A binder for this site on a MarR family winged helix-turn-helix transcriptional regulator from Enterococcus faced a mixed chemical problem: a small nonpolar patch lay among lysines and arginines, whose long side chains offer both hydrocarbon surface and positive charge.

Target sequence: MKQPLIVEGANIISLFCRLSVHMKKNLPLRPSEIGLLIYTVKSETPVTPIMAANYFKVSKPMIAGMVKQLSATGYLTKTPSEHDRRSYTLTPTASAKALTEEVYDEYFKDMRRLLSGMGEKKFQDMLHLLAEANTLLLEKENE

Starting minibinder, 93 residues: MRTRLSNGGVRVEFEDLDDYTVIRVSVDGRTYEVSVPEENIEPLFAEMYAEFGNDFPNDFLELMAFAAFVVAKLNPGFSKDEARRLIEALKAQ

Structure prediction before any mutation:
Amino acid sequence: MKQPLIVEGANIISLFCRLSVHMKKNLPLRPSEIGLLIYTVKSETPVTPIMAANYFKVSKPMIAGMVKQLSATGYLTKTPSEHDRRSYTLTPTASAKALTEEVYDEYFKDMRRLLSGMGEKKFQDMLHLLAEANTLLLEKENE
Amino acid sequence: MRTRLSNGGVRVEFEDLDDYTVIRVSVDGRTYEVSVPEENIEPLFAEMYAEFGNDFPNDFLELMAFAAFVVAKLNPGFSKDEARRLIEALKAQ
Repeated sequence: MKQPLIVEGANIISLFCRLSVHMKKNLPLRPSEIGLLIYTVKSETPVTPIMAANYFKVSKPMIAGMVKQLSATGYLTKTPSEHDRRSYTLTPTASAKALTEEVYDEYFKDMRRLLSGMGEKKFQDMLHLLAEANTLLLEKENE
Repeated sequence: MRTRLSNGGVRVEFEDLDDYTVIRVSVDGRTYEVSVPEENIEPLFAEMYAEFGNDFPNDFLELMAFAAFVVAKLNPGFSKDEARRLIEALKAQ
């Protein structure tokens, strides 16, 4: 008997979330905070809070909360800029660079596994569809 | 950029503007609003963490708690007791 598509979709997505979201590290950091940290360490240009908010598609307050946590745990400092409105950049510490090297492969393990197993075209198609779904869910307040 | 979050009959909205963020909390059909300069956001997280801790279940619930905390602090029309109850409920999920 065929299940309704909304039930099948909910089950598939629930399983995906259960399988793909975990880190083995005993860090007081959420996956999103680790993602921001990796972004700041790997960026070839200085990272500002506005750049991070645009990159991750999240609000400035969400970035500010992440920056506060990463600063409190010794992974980021703020570096004032002289050249634009007294803004600042996020400077990773030596601890941040060491942590990023330690966790980088684990953090992206699931995406590498999906890319390898699905192949580039299917993986890109999945990302496109997920991006469309995210857009629709961000608009849910209009319902 | 606007960010809208909802949980358990509470809705929050963050409207990011050039130098400040508008934060809105909607509950029981009433909406409460404050404007917060960008430089004040991180200190307000520090205040919330000092009172409630930083052990929220996820970023989403933490951000909703932050909205309730700030609006209760800066808008006298939104009850601090109600905000506390909302924040504790968000922590318990």

All structures and outcomes here came from computation, and no affinity was measured. In the starting model, the binder's strands and two helices surrounded a target helix bearing Lys60, Pro61, Met62, Ala64 and Lys68, with the target's Arg30 and Lys78 also in reach. Each round made one or two substitutions in the best binder so far, called the reference, and was judged against it.

Round 1 combined L17F and Y20S. The binder's Leu17, in a loop, hydrogen-bonded through its backbone to target Lys60, while Tyr20, on the third strand, had no consistent partner. Carrying both substitutions, the modelled complex appeared about as stable as the reference. Phe17 kept the backbone bond, Ser20 only grazed Lys60, and binder Ile41 lost contact with target Ala64. Neither substituted side chain seemed to contribute much.

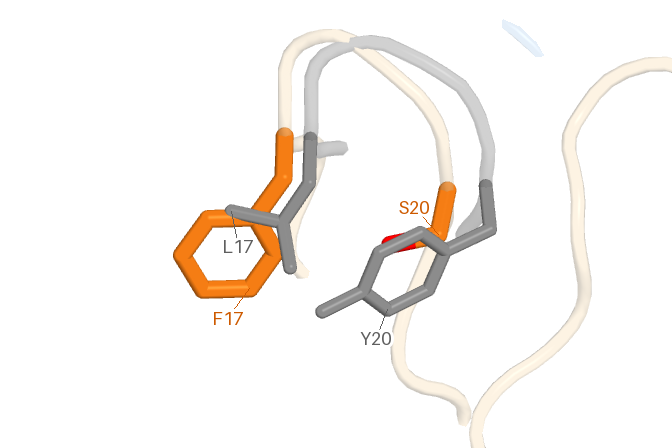
L17F and Y20S, with old side chains gray and new ones orange; target residues, blue in close-ups, were too distant to draw. The close-ups each come from a single predicted structure, whose polar contacts are dashed; the discussion ignores those that don't recur across predictions.

Round 2 tried E42M on the first helix, where Glu42 lay against target Lys68 and formed a salt bridge with Lys78. Modeling suggested that the binder retained its affinity. Methionine touched the target's Ala64, Val67, Lys68 and Lys78, while binder Arg4 left target Glu141. Added nonpolar contact may have offset the lost salt bridge.

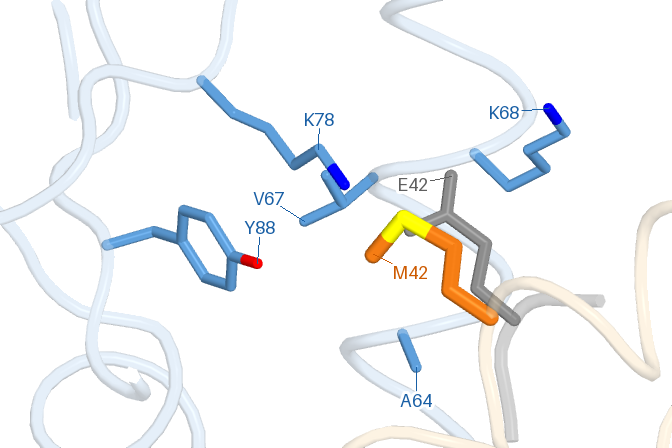
E42M beside target Ala64, Val67, Lys68, Lys78 and Tyr88.

Round 3 tested L17F alone, at the leucine whose backbone bonded to target Lys60. The predicted affinity held steady. Phenylalanine again preserved the bond, as expected of an interaction made by the main chain.

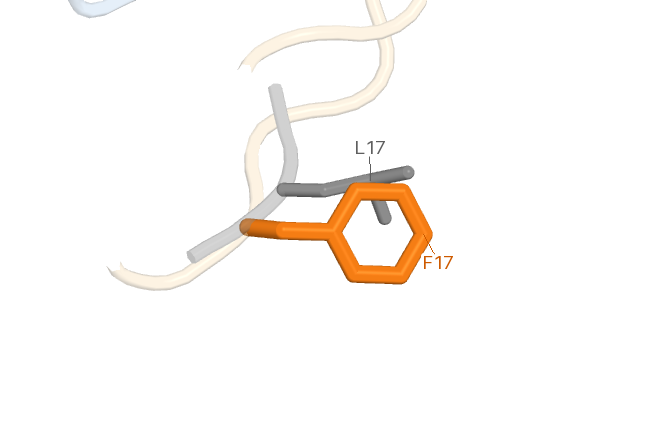
L17F, with no target residue near enough to draw.

Round 4 introduced D16F on the second strand. Asp16 rested against target Ser59 and Lys60 and hydrogen-bonded to the backbone of Lys60. The variant's predicted binding fell far short of the reference. It could not be placed reliably on the target, so its contacts were unknown. Phenylalanine cannot make that side-chain hydrogen bond, and its ring may also have been too bulky.

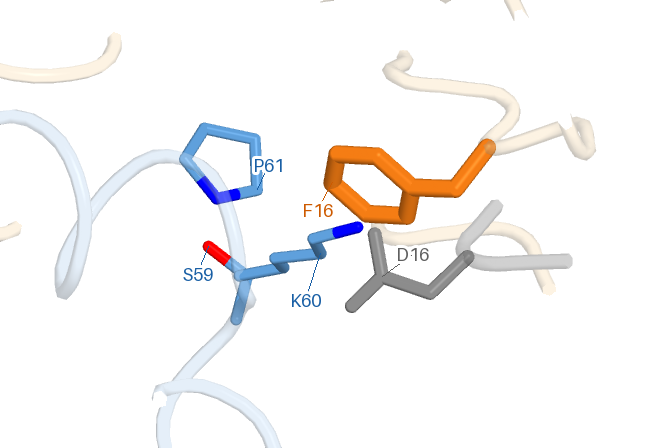
D16F with target Ser59, Lys60 and Pro61.

Round 5 made E42Y, replacing the glutamate that met target Lys68 and Lys78. Grafting it onto the reference left the modelled grip essentially unchanged. Tyrosine lay against the target's Val67, Lys68 and Lys78, while binder Ile41 lost target Ala64. Packing by a long side chain again seemed a fair exchange for the charge pair.

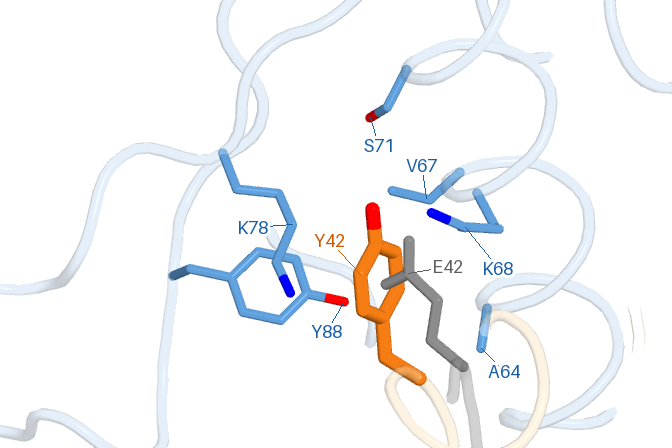
E42Y among target Ala64, Val67, Lys68, Ser71, Lys78 and Tyr88.

Round 6 placed D59Y on the second helix. Asp59 formed a salt bridge with target Arg30, hydrogen-bonded to Ser32 and touched Met62, though it sat near the like charge of Glu33. With tyrosine there, the computed complex appeared far less stable than the reference. No dependable binding arrangement emerged. Losing the carboxylate's interactions and adding bulk probably outweighed any relief from repulsion.

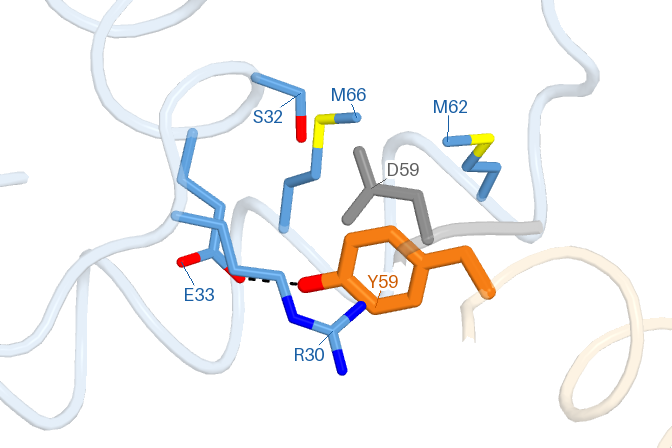
D59Y with target Arg30, Ser32, Glu33, Met62 and Met66.

Round 7 used D18E to lengthen a loop residue whose backbone bonded to target Lys60. The binder was predicted to keep about the same affinity. Glu18 merely brushed Lys60, and binder Arg4 lost target Glu141, suggesting that neither original contact was essential.

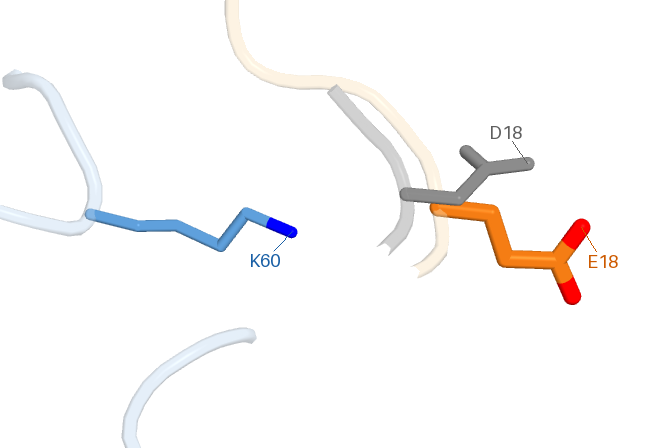
D18E near target Lys60.

Round 8 paired R11H and D16E on the second strand. Arg11 grazed target Glu141, and Asp16 met target Ser59 and the Lys60 backbone. The computed affinity stayed level. His11 had no lasting contact, whereas Glu16 kept the aspartate's interactions and reached target Pro61. Other contacts shifted both ways: binder Asp19 gained a salt bridge to target Arg86, for example, while binder Leu17 lost its bond to Lys60. Set beside D16F, this suggested that position 16 needed a hydrogen-bond acceptor but allowed some extra length.

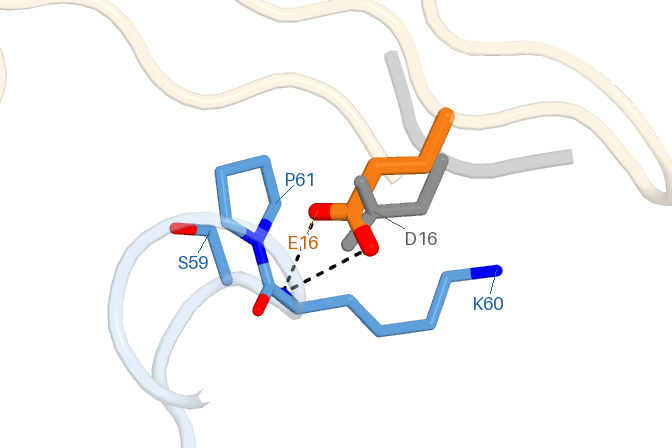
D16E with target Ser59, Lys60 and Pro61.

Round 9 made E62Q on the second helix, where Glu62 lay along target Arg30 in a salt bridge. In predicted binding, the variant outperformed the reference, which it replaced. Gln62 stayed against Arg30 and hydrogen-bonded to it. Binder Phe45 and Ala46 gained target Lys68, and binder Asp19 paired with target Arg86, although Arg4 lost target Glu141. Binder Asp59 also no longer sat close to target Glu33. Removing a charge may have eased crowding among acids while Asp59 still paired with the arginine.

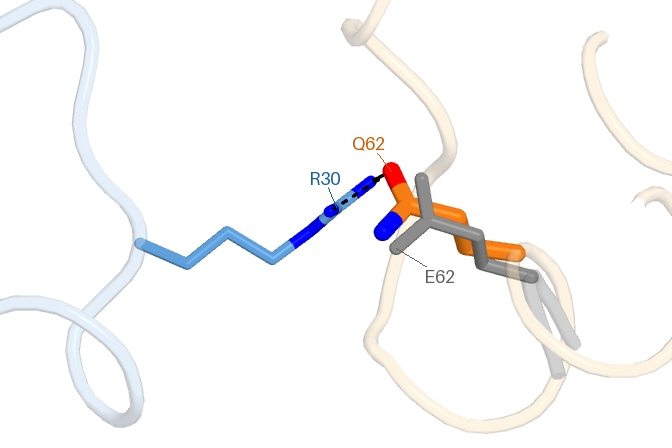
E62Q beside target Arg30.

Round 10 tried E42V. In the new reference, Glu42 touched target Ala64 and Val67, paired with Lys78 and hydrogen-bonded to Tyr88. The substitution loosened the binder's predicted grip. Valine contacted only the target's Ala64 and Lys68. Unlike glutamate, methionine and tyrosine, it was apparently too short to reach Lys78, and its branching also suits helices poorly.

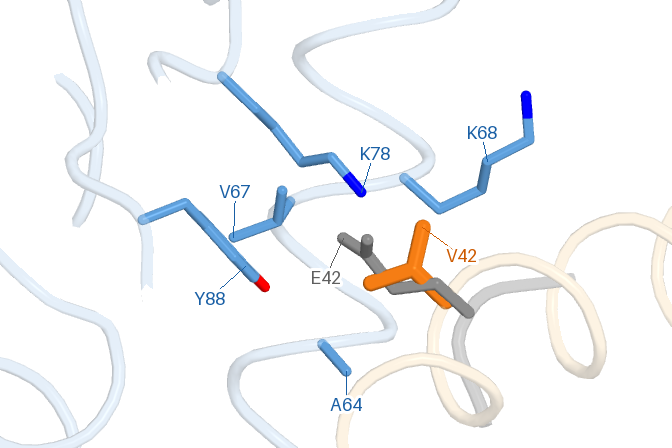
E42V with target Ala64, Val67, Lys68, Lys78 and Tyr88.

Round 11 combined F14I and T21V, on the second and third strands, where both original residues touched target Pro61. Carrying the pair, the modelled complex appeared more stable, and it became the reference. Both new residues still met Pro61; binder Met1 gained target Lys57, while Phe45 lost target Lys68. Aliphatic side chains may have suited the proline ring better, but neither substitution was tested alone, so neither could take the credit.

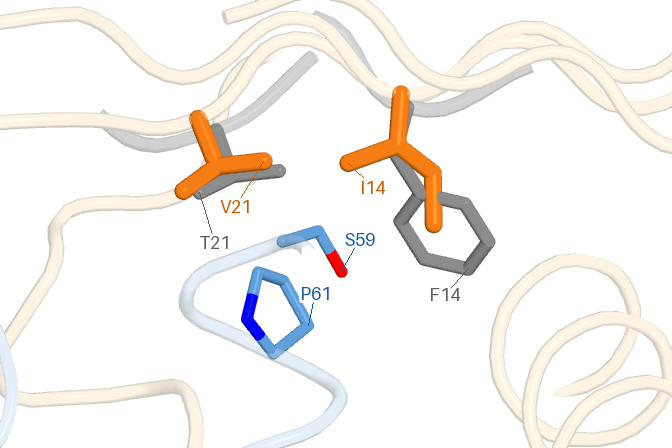
F14I and T21V near target Ser59 and Pro61.

Round 12 joined Y49W with D59K. Tyr49, on the first helix, bonded to the backbone of target Gly65 and leaned on Lys68, while Asp59 engaged target Arg30, Ser32 and Met62. Modeling suggested a large loss of affinity. Trp49 touched the target's Lys68, Gln69 and Ala72, and Lys59 its Arg30 and Met62, but the polar bonds at both positions vanished. Binder Phe45 and Leu63 also lost target Pro61 and Met62, respectively. A positive charge beside Arg30 was a plausible cause, though the tryptophan may have contributed.

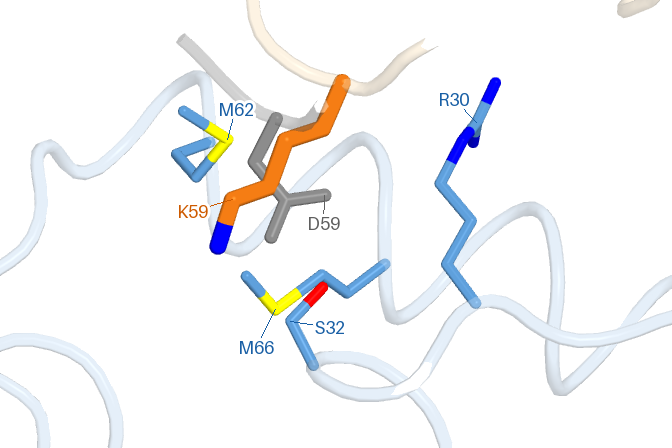
D59K with target Arg30, Ser32, Met62 and Met66.

Round 13 made I41L on the first helix, where Ile41 touched only target Pro61. The predicted affinity improved, and the substitution was carried forward. Leucine reached the target's Lys60, Pro61 and Ala64. Binder Val21 and Glu38 also settled against Lys60, and Glu42 against target Val67. Moving the branch point one carbon outward probably let the same nonpolar volume fit more closely.

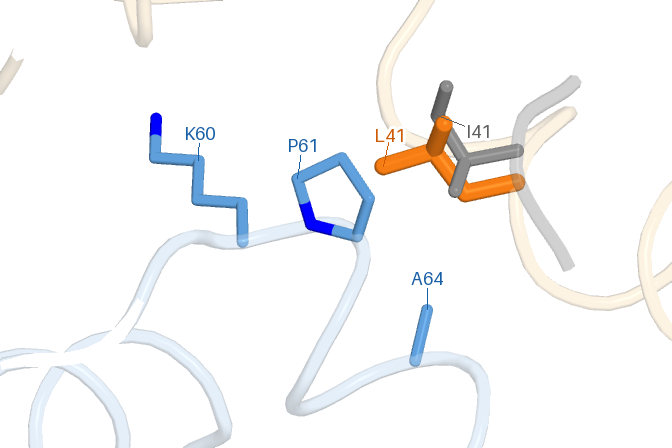
I41L beside target Lys60, Pro61 and Ala64.

Round 14 combined L41K with Q62E, changing the leucine on target Lys60, Pro61 and Ala64 and the glutamine bonded to target Arg30. The variant's computed binding underperformed the reference by a wide margin. Its position on the target was too uncertain to assign contacts. Lysine probably brought charge into a nonpolar contact beside Lys60, and Q62E reversed an earlier gain, but their shares could not be separated.

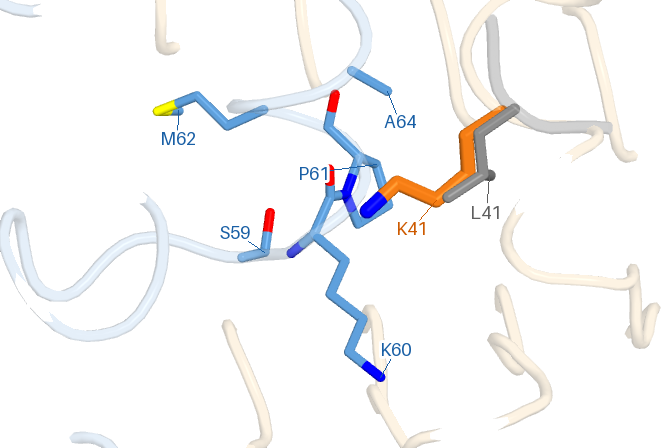
L41K, laid onto the earlier design's pose, with target Ser59, Lys60, Pro61, Met62 and Ala64.

Round 15 tested D59N, neutralizing the aspartate that met target Arg30, Ser32 and Met62. Grafting it onto the reference weakened the modelled grip. Asparagine hydrogen-bonded to Arg30 and Ser32 and still touched Met62, but formed no salt bridge. Because the shape hardly changed, this pointed to a role for the negative charge itself, consistent with the tyrosine and lysine variants.

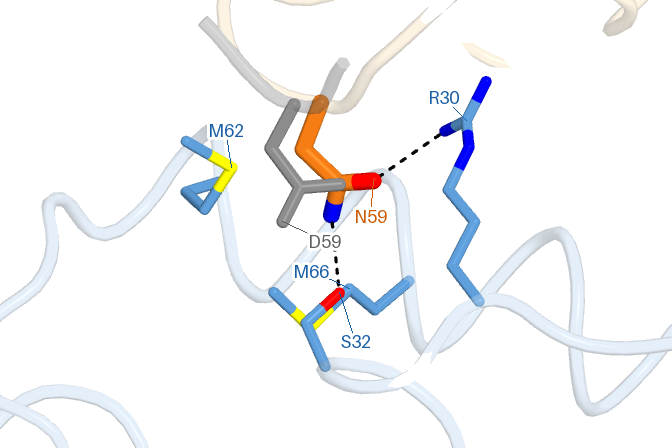
D59N with target Arg30, Ser32, Met62 and Met66.

Round 16 introduced F56A in a loop, where Phe56 bonded through its backbone to target Arg30. The predicted complex appeared about as stable as the reference. Alanine kept that bond, and binder Asn54 gained one to Arg30, so the ring seemed dispensable at the interface.

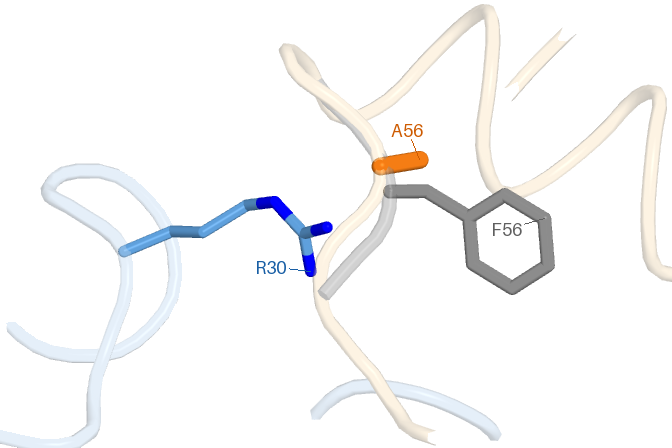
F56A near target Arg30.

Round 17 made L74K on the second helix, at a leucine with no persistent target contact. Modeling indicated that affinity was retained. Lysine likewise found no partner, presumably because the position lay outside the interface.

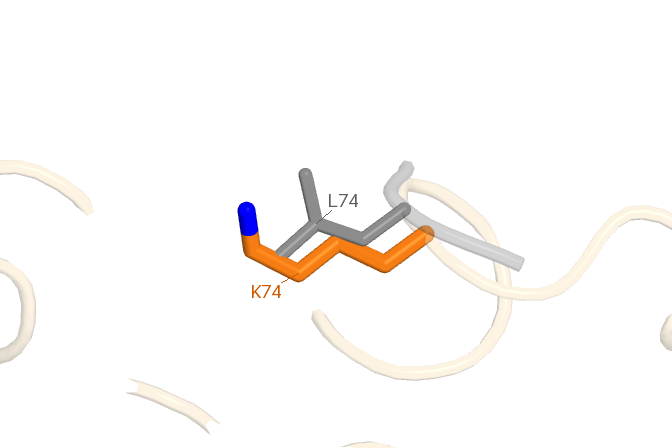
L74K, with no target residue close enough to show.

The best design overall was the reference from round 13, carrying F14I, T21V, I41L and E62Q. It was predicted to bind far better than the starting design, and its interface was modelled with confidence.

Final sequence: MRTRLSNGGVRVEIEDLDDYVVIRVSVDGRTYEVSVPEENLEPLFAEMYAEFGNDFPNDFLQLMAFAAFVVAKLNPGFSKDEARRLIEALKAQ

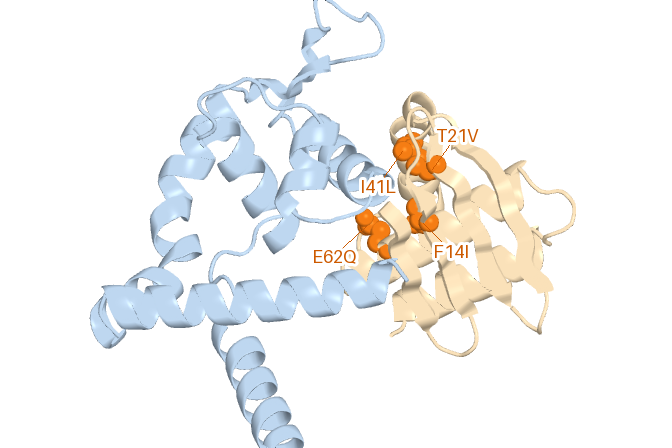
The whole final complex, with the target pale blue, the binder pale orange and side chains that differ from the start as orange spheres.

Taken together, the predictions favored a close nonpolar cover over the target's Pro61, Met62 and Ala64. The binder supplied it with leucine at 41 and the Ile14 and Val21 pair, supported by Phe45, Phe60, Leu63 and Phe66, which were never varied. Around that cover, they favored an acidic side chain at 16 to bond with the target's Lys60 backbone, aspartate at 59 for target Arg30 and Ser32, and neutral glutamine at 62 beside the same arginine. Binder position 42 accepted varied chemistry so long as it reached target Lys78, while the substitutions tried at 17, 18, 56 and 74 made little difference. The choices to avoid were aromatic rings at 16 or 59, loss of the negative charge at 59, a short branched residue at 42 and, on the weaker evidence of paired substitutions, lysine at 41 or 59.